A binder for this site must cover a largely nonpolar helical face, accommodate the charged side chains around it, and satisfy the backbone hydrogen-bonding groups of an adjoining strand. The target is a bacterial helix-turn-helix domain-containing protein, possibly a single domain of it, and the binder is a nanobody.

Target sequence: MRADLMIALEKQMKAQGLTQTAAAKVLGVSQSRVSDIVRGKAENFSLDMLVTFAARMGKPARIVLSP

Starting nanobody: QVQLQESGGGLVAAGGSLRLSCAASGNISGIYLVGWYRQAPGKERELVASILSSGRIEYADSVKGRFTISRDNAKNTVYLAMASLKPEDTAVYYCAAFRIDYSSGGRRTLTLENYWGQGTQVTVSS

Structure prediction before any mutation:
């Protein structure tokens, strides 16, 4: 669940052409936190945090996390 | 299917106040986050306030201390009280709901879907 949201967030950052520094500003976090998202360190993030990050990205999106 | 109906926008003088409402209907179980966004002409849509199902609230730095998000669960309505309005607050304001759904049927599917209202114009005159 969390890992799949993290993959989707990374894909959205790439689609918007964001560097990790720019993504950090959009998400309101440090660059090291963005690096954790990219590296898939799910244990460092709650579901509340990840949904909030998706909200801060602000794009209309449907994320399906199944095979 | 979540439907969001926004209201409360309008023209207001600088320093004034408005309260926006976002009424949710349809399959509202599983709404995890409701956010208020705004989009000024020529700018990207930005999140200005959010409230999670837990009650946790966050604001953009540009509106902290002036805007207040709240929720009335009995009415399935989220409010944005805007005070000390500035011309820079002029934008179309959108309500969005982020719904999490988990299917336990033959396929284990987790979806995060967002739903948007039509937008309400807020104009702050100098």

All structures and binding outcomes described here are computational predictions, and none comes from an assay. Residues are numbered sequentially along each chain, without an antibody numbering scheme. Each round mutates the best nanobody so far, called the template, and is judged against it.

In the starting model, CDR1 lies on the target helix bearing Val51, Ala54 and Ala55, while CDR2 meets its charged residues, Asp48 and Arg56. CDR3 touches the same helix and pairs with the target backbone from Ala61 to Leu65.

## Round 1: Tyr32Phe/Arg107Met

Tyr32Phe/Arg107Met is predicted to bind more weakly than the template. In CDR1, Tyr32 rests against target Leu47, Asp48 and Val51 and hydrogen-bonds to Asp48. Phenylalanine keeps the ring but lacks the hydroxyl. Arg107 in CDR3 only grazes target Pro67, although replacing it also removes a charge. The variant cannot be placed reliably, so the cause remains open.

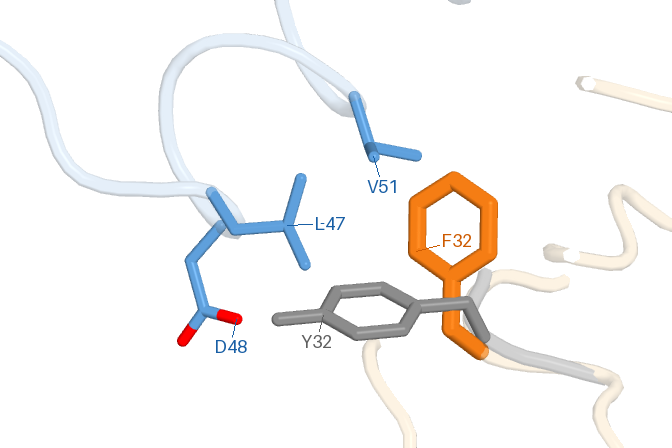
Tyr32Phe overlaid on the template pose, with the old side chain in gray, the new one in orange, and target Leu47, Asp48 and Val51 in blue. Here and below, any dashes link polar atoms that lie close in one sampled model; the description keeps to bonds found in a majority of the models.

## Round 2: Leu52Pro/Phe98Tyr/Arg108Ser

With Leu52Pro/Phe98Tyr/Arg108Ser, predicted affinity decreases sharply. In the template, Leu52 of CDR2 contacts target Asp48, Phe98 of CDR3 covers target Ala54 and Ala55, and Arg108 merely brushes the target's C-terminus. No dependable pose emerges. Proline may distort CDR2, and the tyrosine hydroxyl may be poorly accommodated against alanine methyl groups.

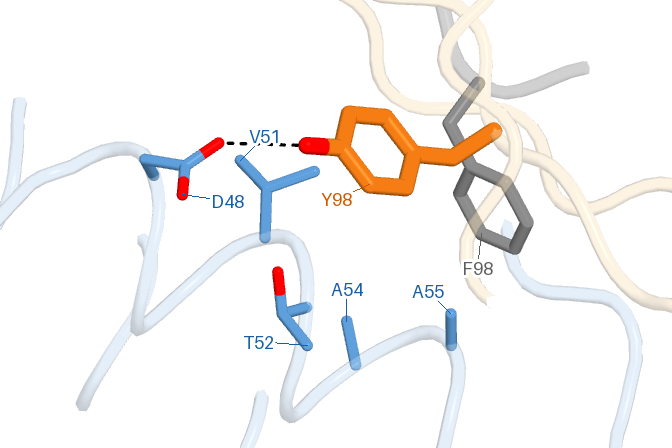
Phe98Tyr with target Asp48, Val51, Thr52, Ala54 and Ala55.

## Round 3: Glu58Val/Thr111His

Glu58Val/Thr111His is predicted to destabilize the complex. Valine cannot form the salt bridge that CDR2 Glu58 makes with target Arg56, and histidine puts a bulkier ring where CDR3 Thr111 meets target Val64. With the variant's pose uncertain, the loss cannot be assigned to either mutation.

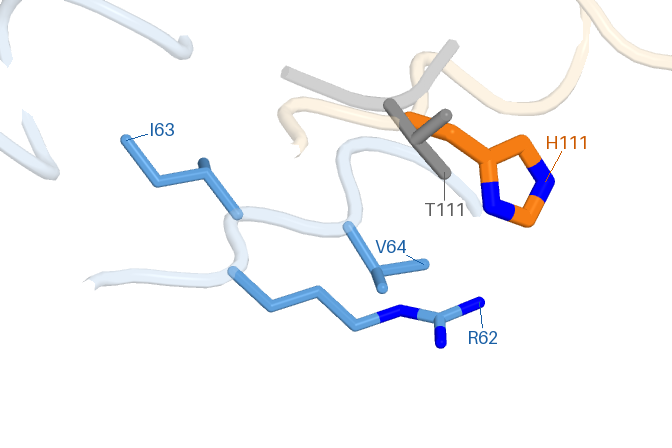
Thr111His overlaid on the template pose, beside target Arg62, Ile63 and Val64.

## Round 4: Tyr32Asn/Phe98Ile

Predicted binding is essentially unchanged by Tyr32Asn/Phe98Ile, and the template is retained. Asn32 still touches target Val51 but gives up Leu47 and Asp48, including the hydrogen bond. Ile98 covers the same target alanines as phenylalanine. Elsewhere, binder Leu52 gains contact with target Val51, while some framework and CDR3 contacts disappear.

Neither aromatic ring therefore appears indispensable, although a gain from one mutation could be masking a loss from the other.

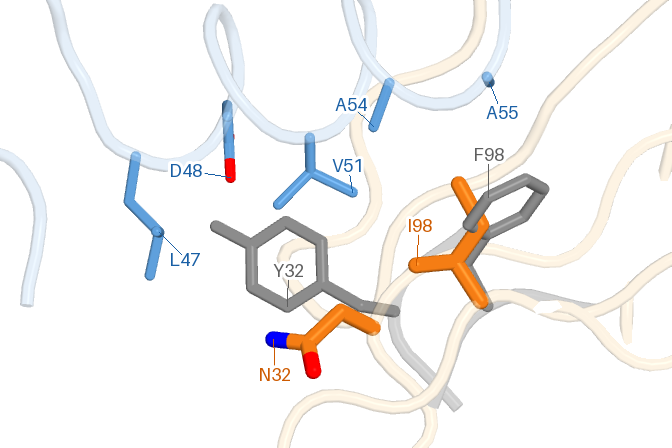
Phe98Ile and Tyr32Asn with target Leu47, Asp48, Val51, Ala54 and Ala55.

## Round 5: Tyr32Ser/Phe98His/Asn114Asp

Tyr32Ser/Phe98His/Asn114Asp reduces predicted binding. Serine offers little of tyrosine's packing surface, and histidine brings polar atoms to the target's alanine patch. In CDR3, Asn114 hydrogen-bonds to the backbone of target Lys59 and Ala61, and aspartate replaces its side-chain donor with a negative charge. Any of these could matter, but there is no trustworthy pose to distinguish them.

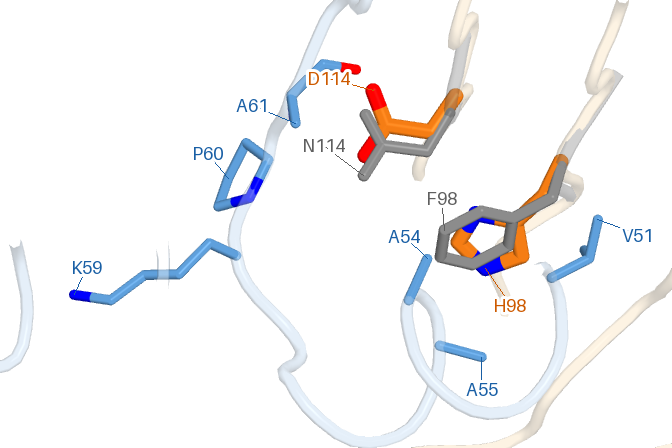
Asn114Asp and Phe98His overlaid on the template pose, near target Ala54, Ala55, Lys59, Pro60 and Ala61.

## Round 6: Leu33Phe/Leu112Asp

Predicted affinity decreases with Leu33Phe/Leu112Asp. Leu33 of CDR1 sits on target Val51, Thr52 and Ala55, while Leu112 of CDR3 lies against target Val51 and Ile63. The new arrangement is unresolved, but a carboxylate between those nonpolar side chains would probably shed water without gaining a partner. The effect of the larger ring at position 33 cannot be separated from this.

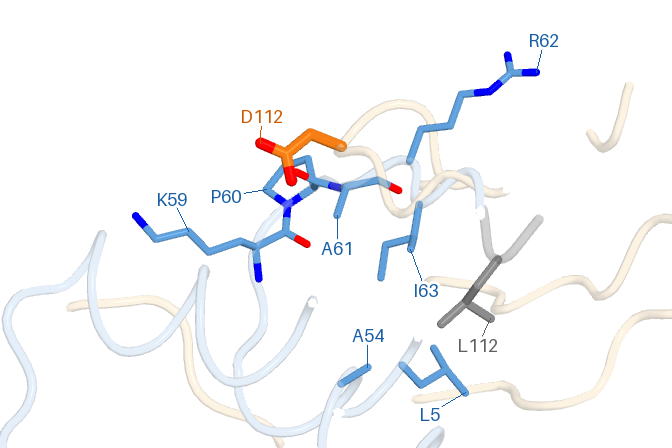
Leu112Asp overlaid on the template pose, among target Leu5, Ala54 and Lys59 through Ile63.

## Round 7: Tyr32Asp/Leu33Pro/Glu58Thr

The Tyr32Asp/Leu33Pro/Glu58Thr variant is predicted to bind more weakly. Its placement is uncertain, so any explanation rests on the template. Aspartate could be repelled by target Asp48, proline removes a backbone NH and may bend CDR1, and threonine cannot keep the salt bridge to target Arg56.

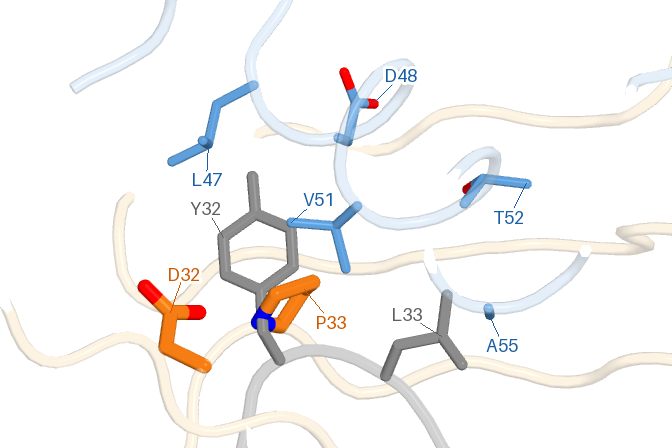
Tyr32Asp and Leu33Pro with target Leu47, Asp48, Val51, Thr52 and Ala55.

## Round 8: Leu110Phe/Leu112Val

Leu110Phe/Leu112Val is predicted to destabilize the complex severely. Both leucines belong to the CDR3 segment that pairs with the target backbone: Leu110 bonds to target Leu65 and Leu112 to target Ile63. Their side chains also reach target Met1 and Val51, respectively. Both replacements remain hydrophobic, which suggests that shape matters along this segment, though the model yields no reliable view of the altered fit.

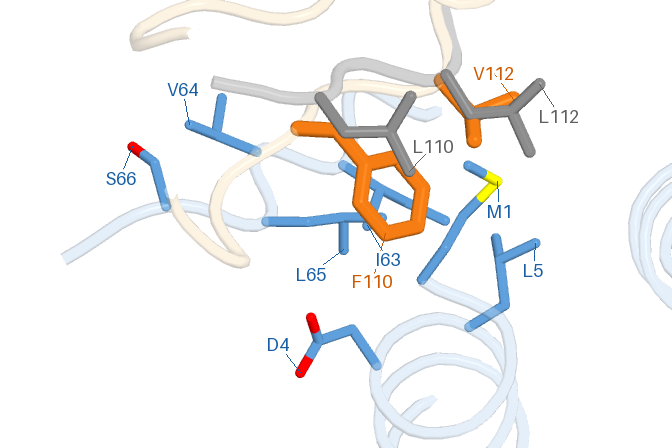
Leu110Phe and Leu112Val overlaid on the template pose, with target Met1, Asp4, Leu5 and Ile63 through Ser66.

## Round 9: Leu33Thr/Thr109Pro

Predicted binding is greatly reduced by Leu33Thr/Thr109Pro. Threonine offers the target helix less nonpolar surface than Leu33 does. Proline cannot reproduce the hydrogen bond from Thr109 to target Ser66, and it may constrain CDR3 just ahead of the paired segment. Both explanations are tentative because the variant has no well-defined pose.

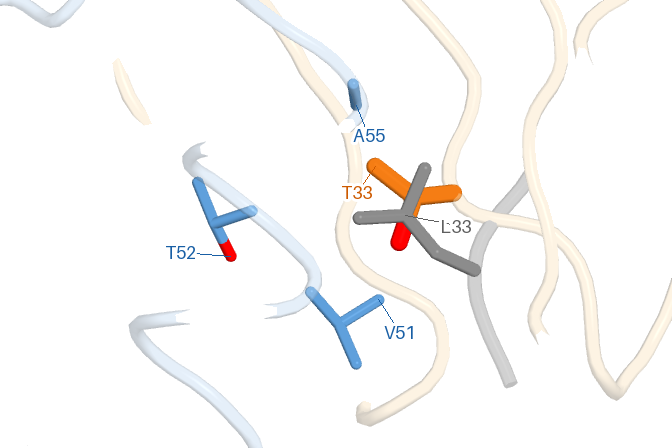
Leu33Thr with target Val51, Thr52 and Ala55.

## Round 10: Tyr32Arg/Leu33Tyr/Thr109Ile

With Tyr32Arg/Leu33Tyr/Thr109Ile, predicted affinity increases, and the variant becomes the template. The nanobody shifts on the target. Arg32 keeps contact with target Val51 but leaves Leu47 and Asp48 for Met1, and Tyr33 rests on target Ala55 alone. Ile109 exchanges the hydrogen bond to target Ser66 for packing against Arg62 and Val64, a role suited to its nonpolar side chain.

Unmutated residues change partners too. Binder Leu52 gains target Val51, binder Arg56 gains target Asp48, and binder Ile100 gains target Leu5, while framework Tyr37 and Leu47 lose their hold on the helix. The benefit may come from this overall reseating, and no single mutation can be credited.

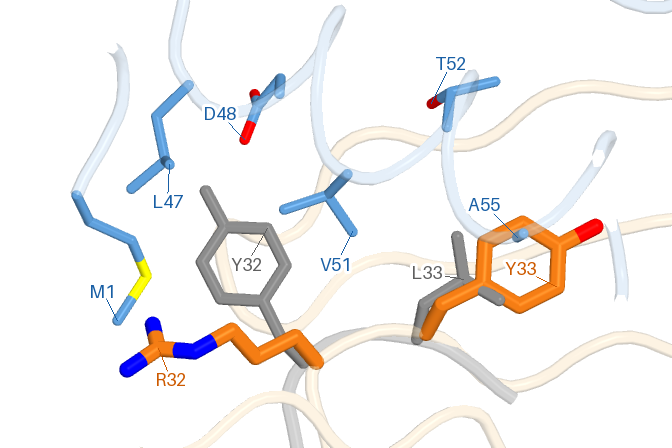
Tyr32Arg and Leu33Tyr with target Met1, Leu47, Asp48, Val51, Thr52 and Ala55.

## Round 11: Arg32Lys/Glu58Val/Ile100Phe

Arg32Lys/Glu58Val/Ile100Phe is predicted to bind far more weakly than the new template. Lys32 preserves the charge but loses target Met1 and scarcely reaches Val51. Val58 forfeits the salt bridge to target Arg56, and Phe100 keeps target Val51 but loses Leu5. Added helix contacts from binder Tyr33 and Phe98 do not compensate. One plausible reading is that the nanobody has loosened its grip on the target's N-terminal region.

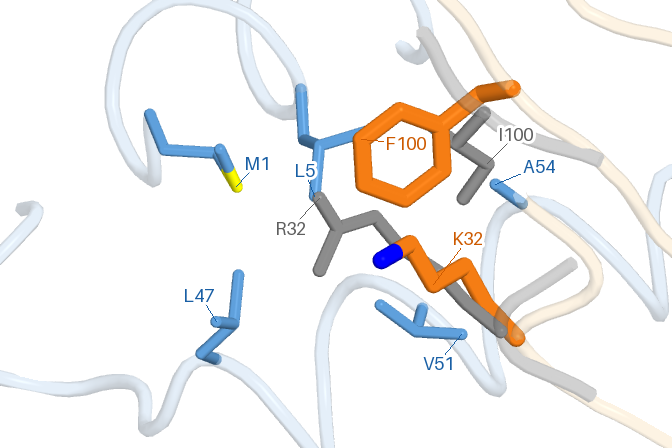
Ile100Phe and Arg32Lys with target Met1, Leu5, Leu47, Val51 and Ala54.

## Round 12: Leu52Ile/Tyr102Ser

Leu52Ile/Tyr102Ser decreases predicted affinity. Isoleucine, which branches closer to the backbone, retains target Asp48 but loses Val51. In CDR3, Tyr102 lies against target Met1, Asp4 and Leu65 and hydrogen-bonds to Asp4, whereas serine makes no lasting contact. Its hydroxyl presumably cannot reach without the intervening ring. Binder Arg32 also loses target Met1.

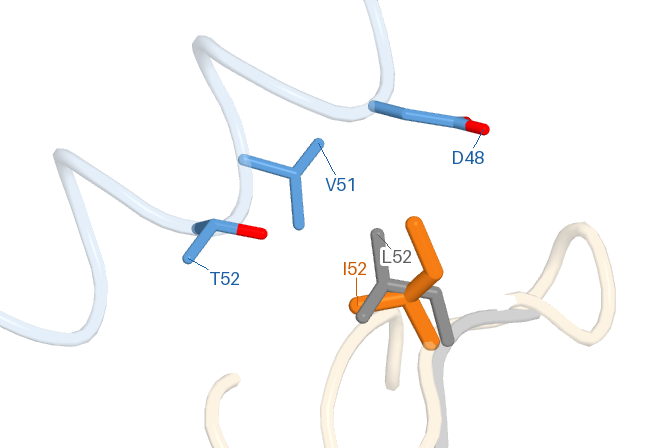
Leu52Ile with target Asp48, Val51 and Thr52.

## Round 13: Glu58Gln/Phe98Leu

Predicted binding is greatly improved by Glu58Gln/Phe98Leu, and both mutations enter the template. Neutral Gln58 gives up the salt bridge and only skims target Thr52 and Arg56. Leu98 covers target Ala54 and Ala55 as phenylalanine does, and binder Asn114 gains a hydrogen bond to the backbone of target Lys59.

The smaller leucine may let CDR3 settle more closely, but the contacts do not fully explain so large a gain, and neither mutation is tested alone. The salt bridge is evidently dispensable in this background.

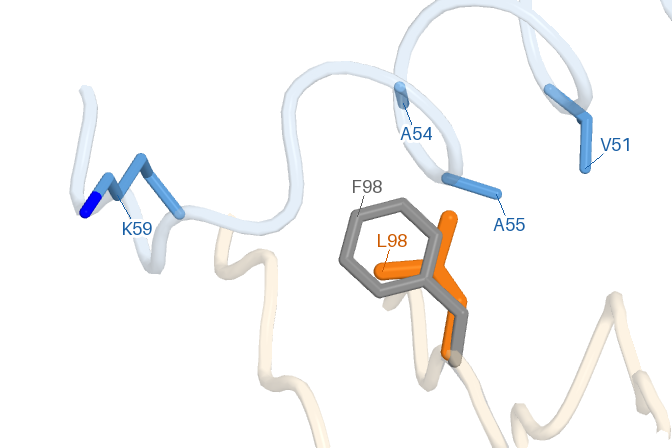
Phe98Leu with target Val51, Ala54, Ala55 and Lys59.

## Round 14: Arg32Asn/Leu98Phe/Tyr102Phe

Arg32Asn/Leu98Phe/Tyr102Phe is predicted to destabilize the complex strongly. Asparagine may be too short to reach target Met1, Phe98 restores bulk over the target alanines, and Phe102 lacks the hydroxyl that bonds to target Asp4. The variant cannot be positioned with confidence, and the three effects remain entangled.

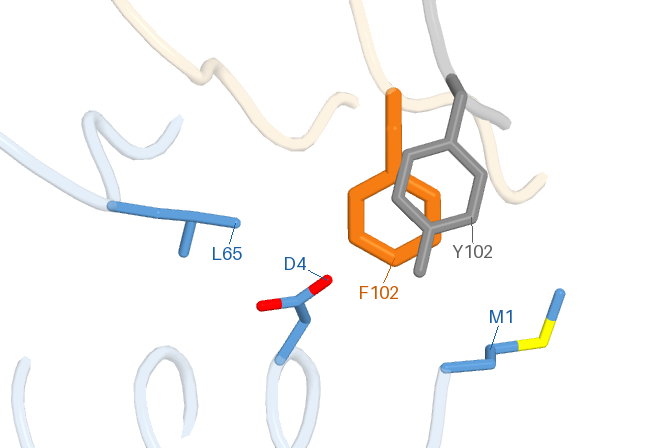
Tyr102Phe with target Met1, Asp4 and Leu65.

## Round 15: Tyr33Val/Ile109Leu/Asn114Trp

Predicted affinity decreases steeply with Tyr33Val/Ile109Leu/Asn114Trp. Val33 still touches target Ala55, while Leu109 leaves target Arg62 for the stretch from Val64 to Pro67. Trp114 spreads over target Ala55 and the loop from Gly58 to Pro60, keeping the hydrogen bond to the Lys59 backbone but losing that to Gly58.

Some framework contacts return, yet binder Leu98, Tyr102 and Arg107 lose target Ala55, Leu65 and Val64, respectively. The broader local contacts may come at the expense of the fit elsewhere in CDR3.

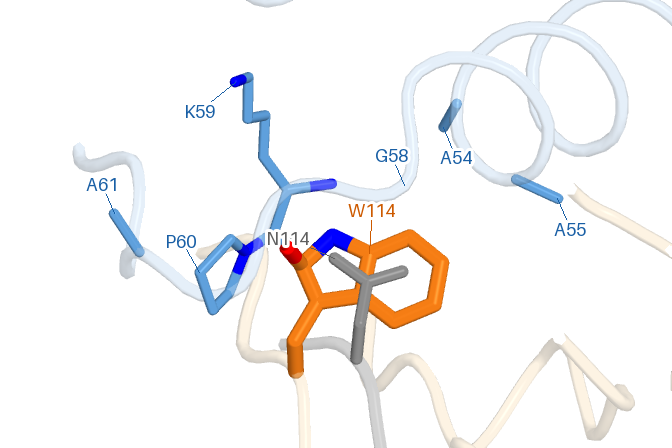
Asn114Trp with target Ala54, Ala55 and Gly58 through Ala61.

## Round 16: Arg56Gly/Leu112Phe

The Arg56Gly/Leu112Phe variant is predicted to bind more weakly. Glycine removes the CDR2 arginine's contact with target Asp48, along with a positive charge that probably complements it.

In the current template, Leu112 pairs with the backbone of target Ala61 instead of its original partner, Ile63, and sits among Leu5, Ala8 and Ala61. Phenylalanine keeps these contacts and adds target Gln12 and Ala54, while binder Gln58 gains a hydrogen bond to target Arg56. The missing arginine may outweigh these additions, or the ring may crowd its site.

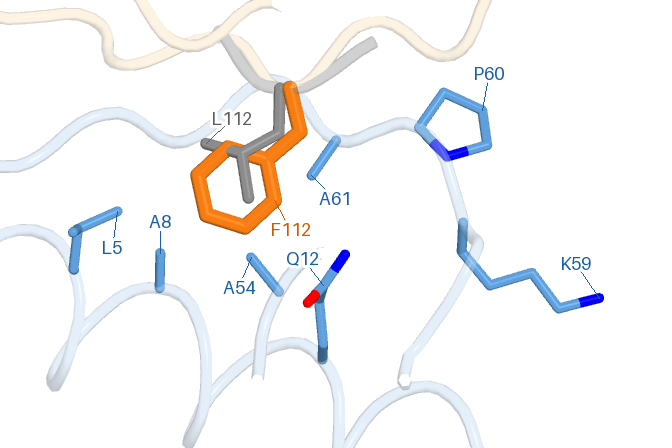
Leu112Phe with target Leu5, Ala8, Gln12, Ala54 and Ala61.

## Round 17: Tyr102Leu/Leu110Ile/Leu112His

Tyr102Leu/Leu110Ile/Leu112His reduces predicted binding. Leu102 loses the hydrogen bond to target Asp4 and most of tyrosine's packing. Ile110 keeps target Asp4 and Leu5 and adds Leu65. His112 hydrogen-bonds to target Gln12 and touches Ala54, but leaves Leu5 and Ala8.

Backbone pairing survives at positions 110 and 112, although binder Asn114 loses part of its hold on the target loop. The new contacts apparently do not repay those given up.

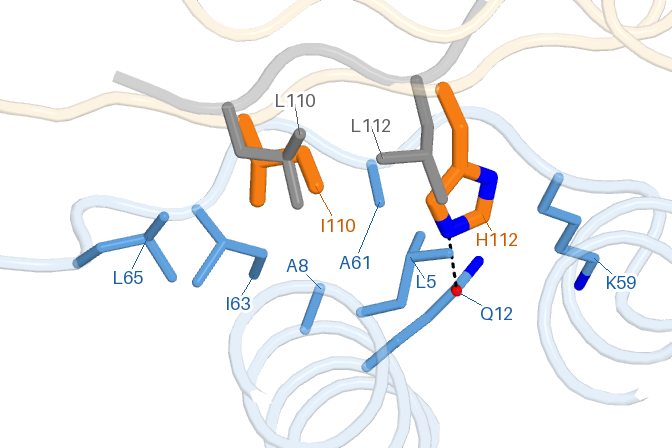
Leu110Ile and Leu112His with target Leu5, Ala8, Gln12, Ala61, Ile63 and Leu65.

## What the predictions favor

The best design is the template from round 13, Tyr32Arg/Leu33Tyr/Glu58Gln/Phe98Leu/Thr109Ile, which is predicted to bind far more tightly than the starting nanobody.

Final nanobody: QVQLQESGGGLVAAGGSLRLSCAASGNISGIRYVGWYRQAPGKERELVASILSSGRIQYADSVKGRFTISRDNAKNTVYLAMASLKPEDTAVYYCAALRIDYSSGGRRILTLENYWGQGTQVTVSS

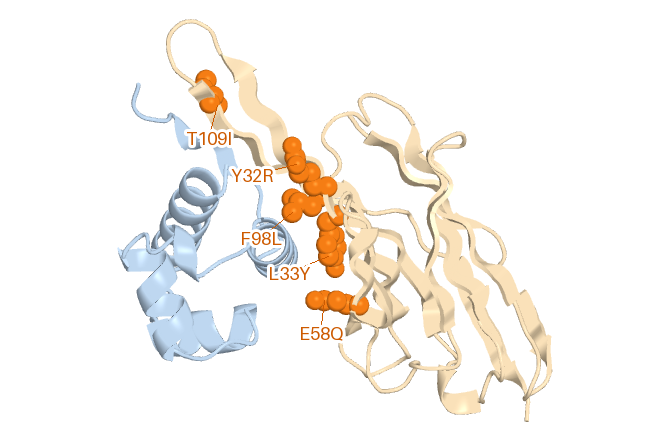
The final complex, with the target in pale blue, the nanobody in pale orange, and side chains that differ from the start as orange spheres.

CDR3 carries most of the modelled interface. Its Arg108, Leu110 and Leu112 pair with the backbone of target Leu65, Ile63 and Ala61, respectively. The predictions favor medium-sized aliphatic side chains here: Ile100, Leu110 and Leu112 around target Leu5, Leu98 over target Ala54 and Ala55, and Ile109 against target Arg62. They also favor well-placed hydrogen-bond donors, with Tyr102 reaching target Asp4 and Asn114 meeting the backbone of target Gly58 and Lys59.

In the other loops, the favored arrangement has the long Arg32 side chain on target Met1, Tyr33 on target Ala55, and Leu52 on target Val51. Binder Ser54 and Arg56 offer a hydroxyl and a positive charge to target Asp48, whereas binder position 58 can be neutral.

Because every mutation is tested in combination, the cautions are inferences. The predictions disfavor prolines in the contacting loops, charged or polar replacements for the CDR3 leucines, and loss of the ring or hydroxyl of Tyr102. They also disfavor extra bulk at binder positions 100, 110, 112 and 114, even where a larger side chain touches more of the target.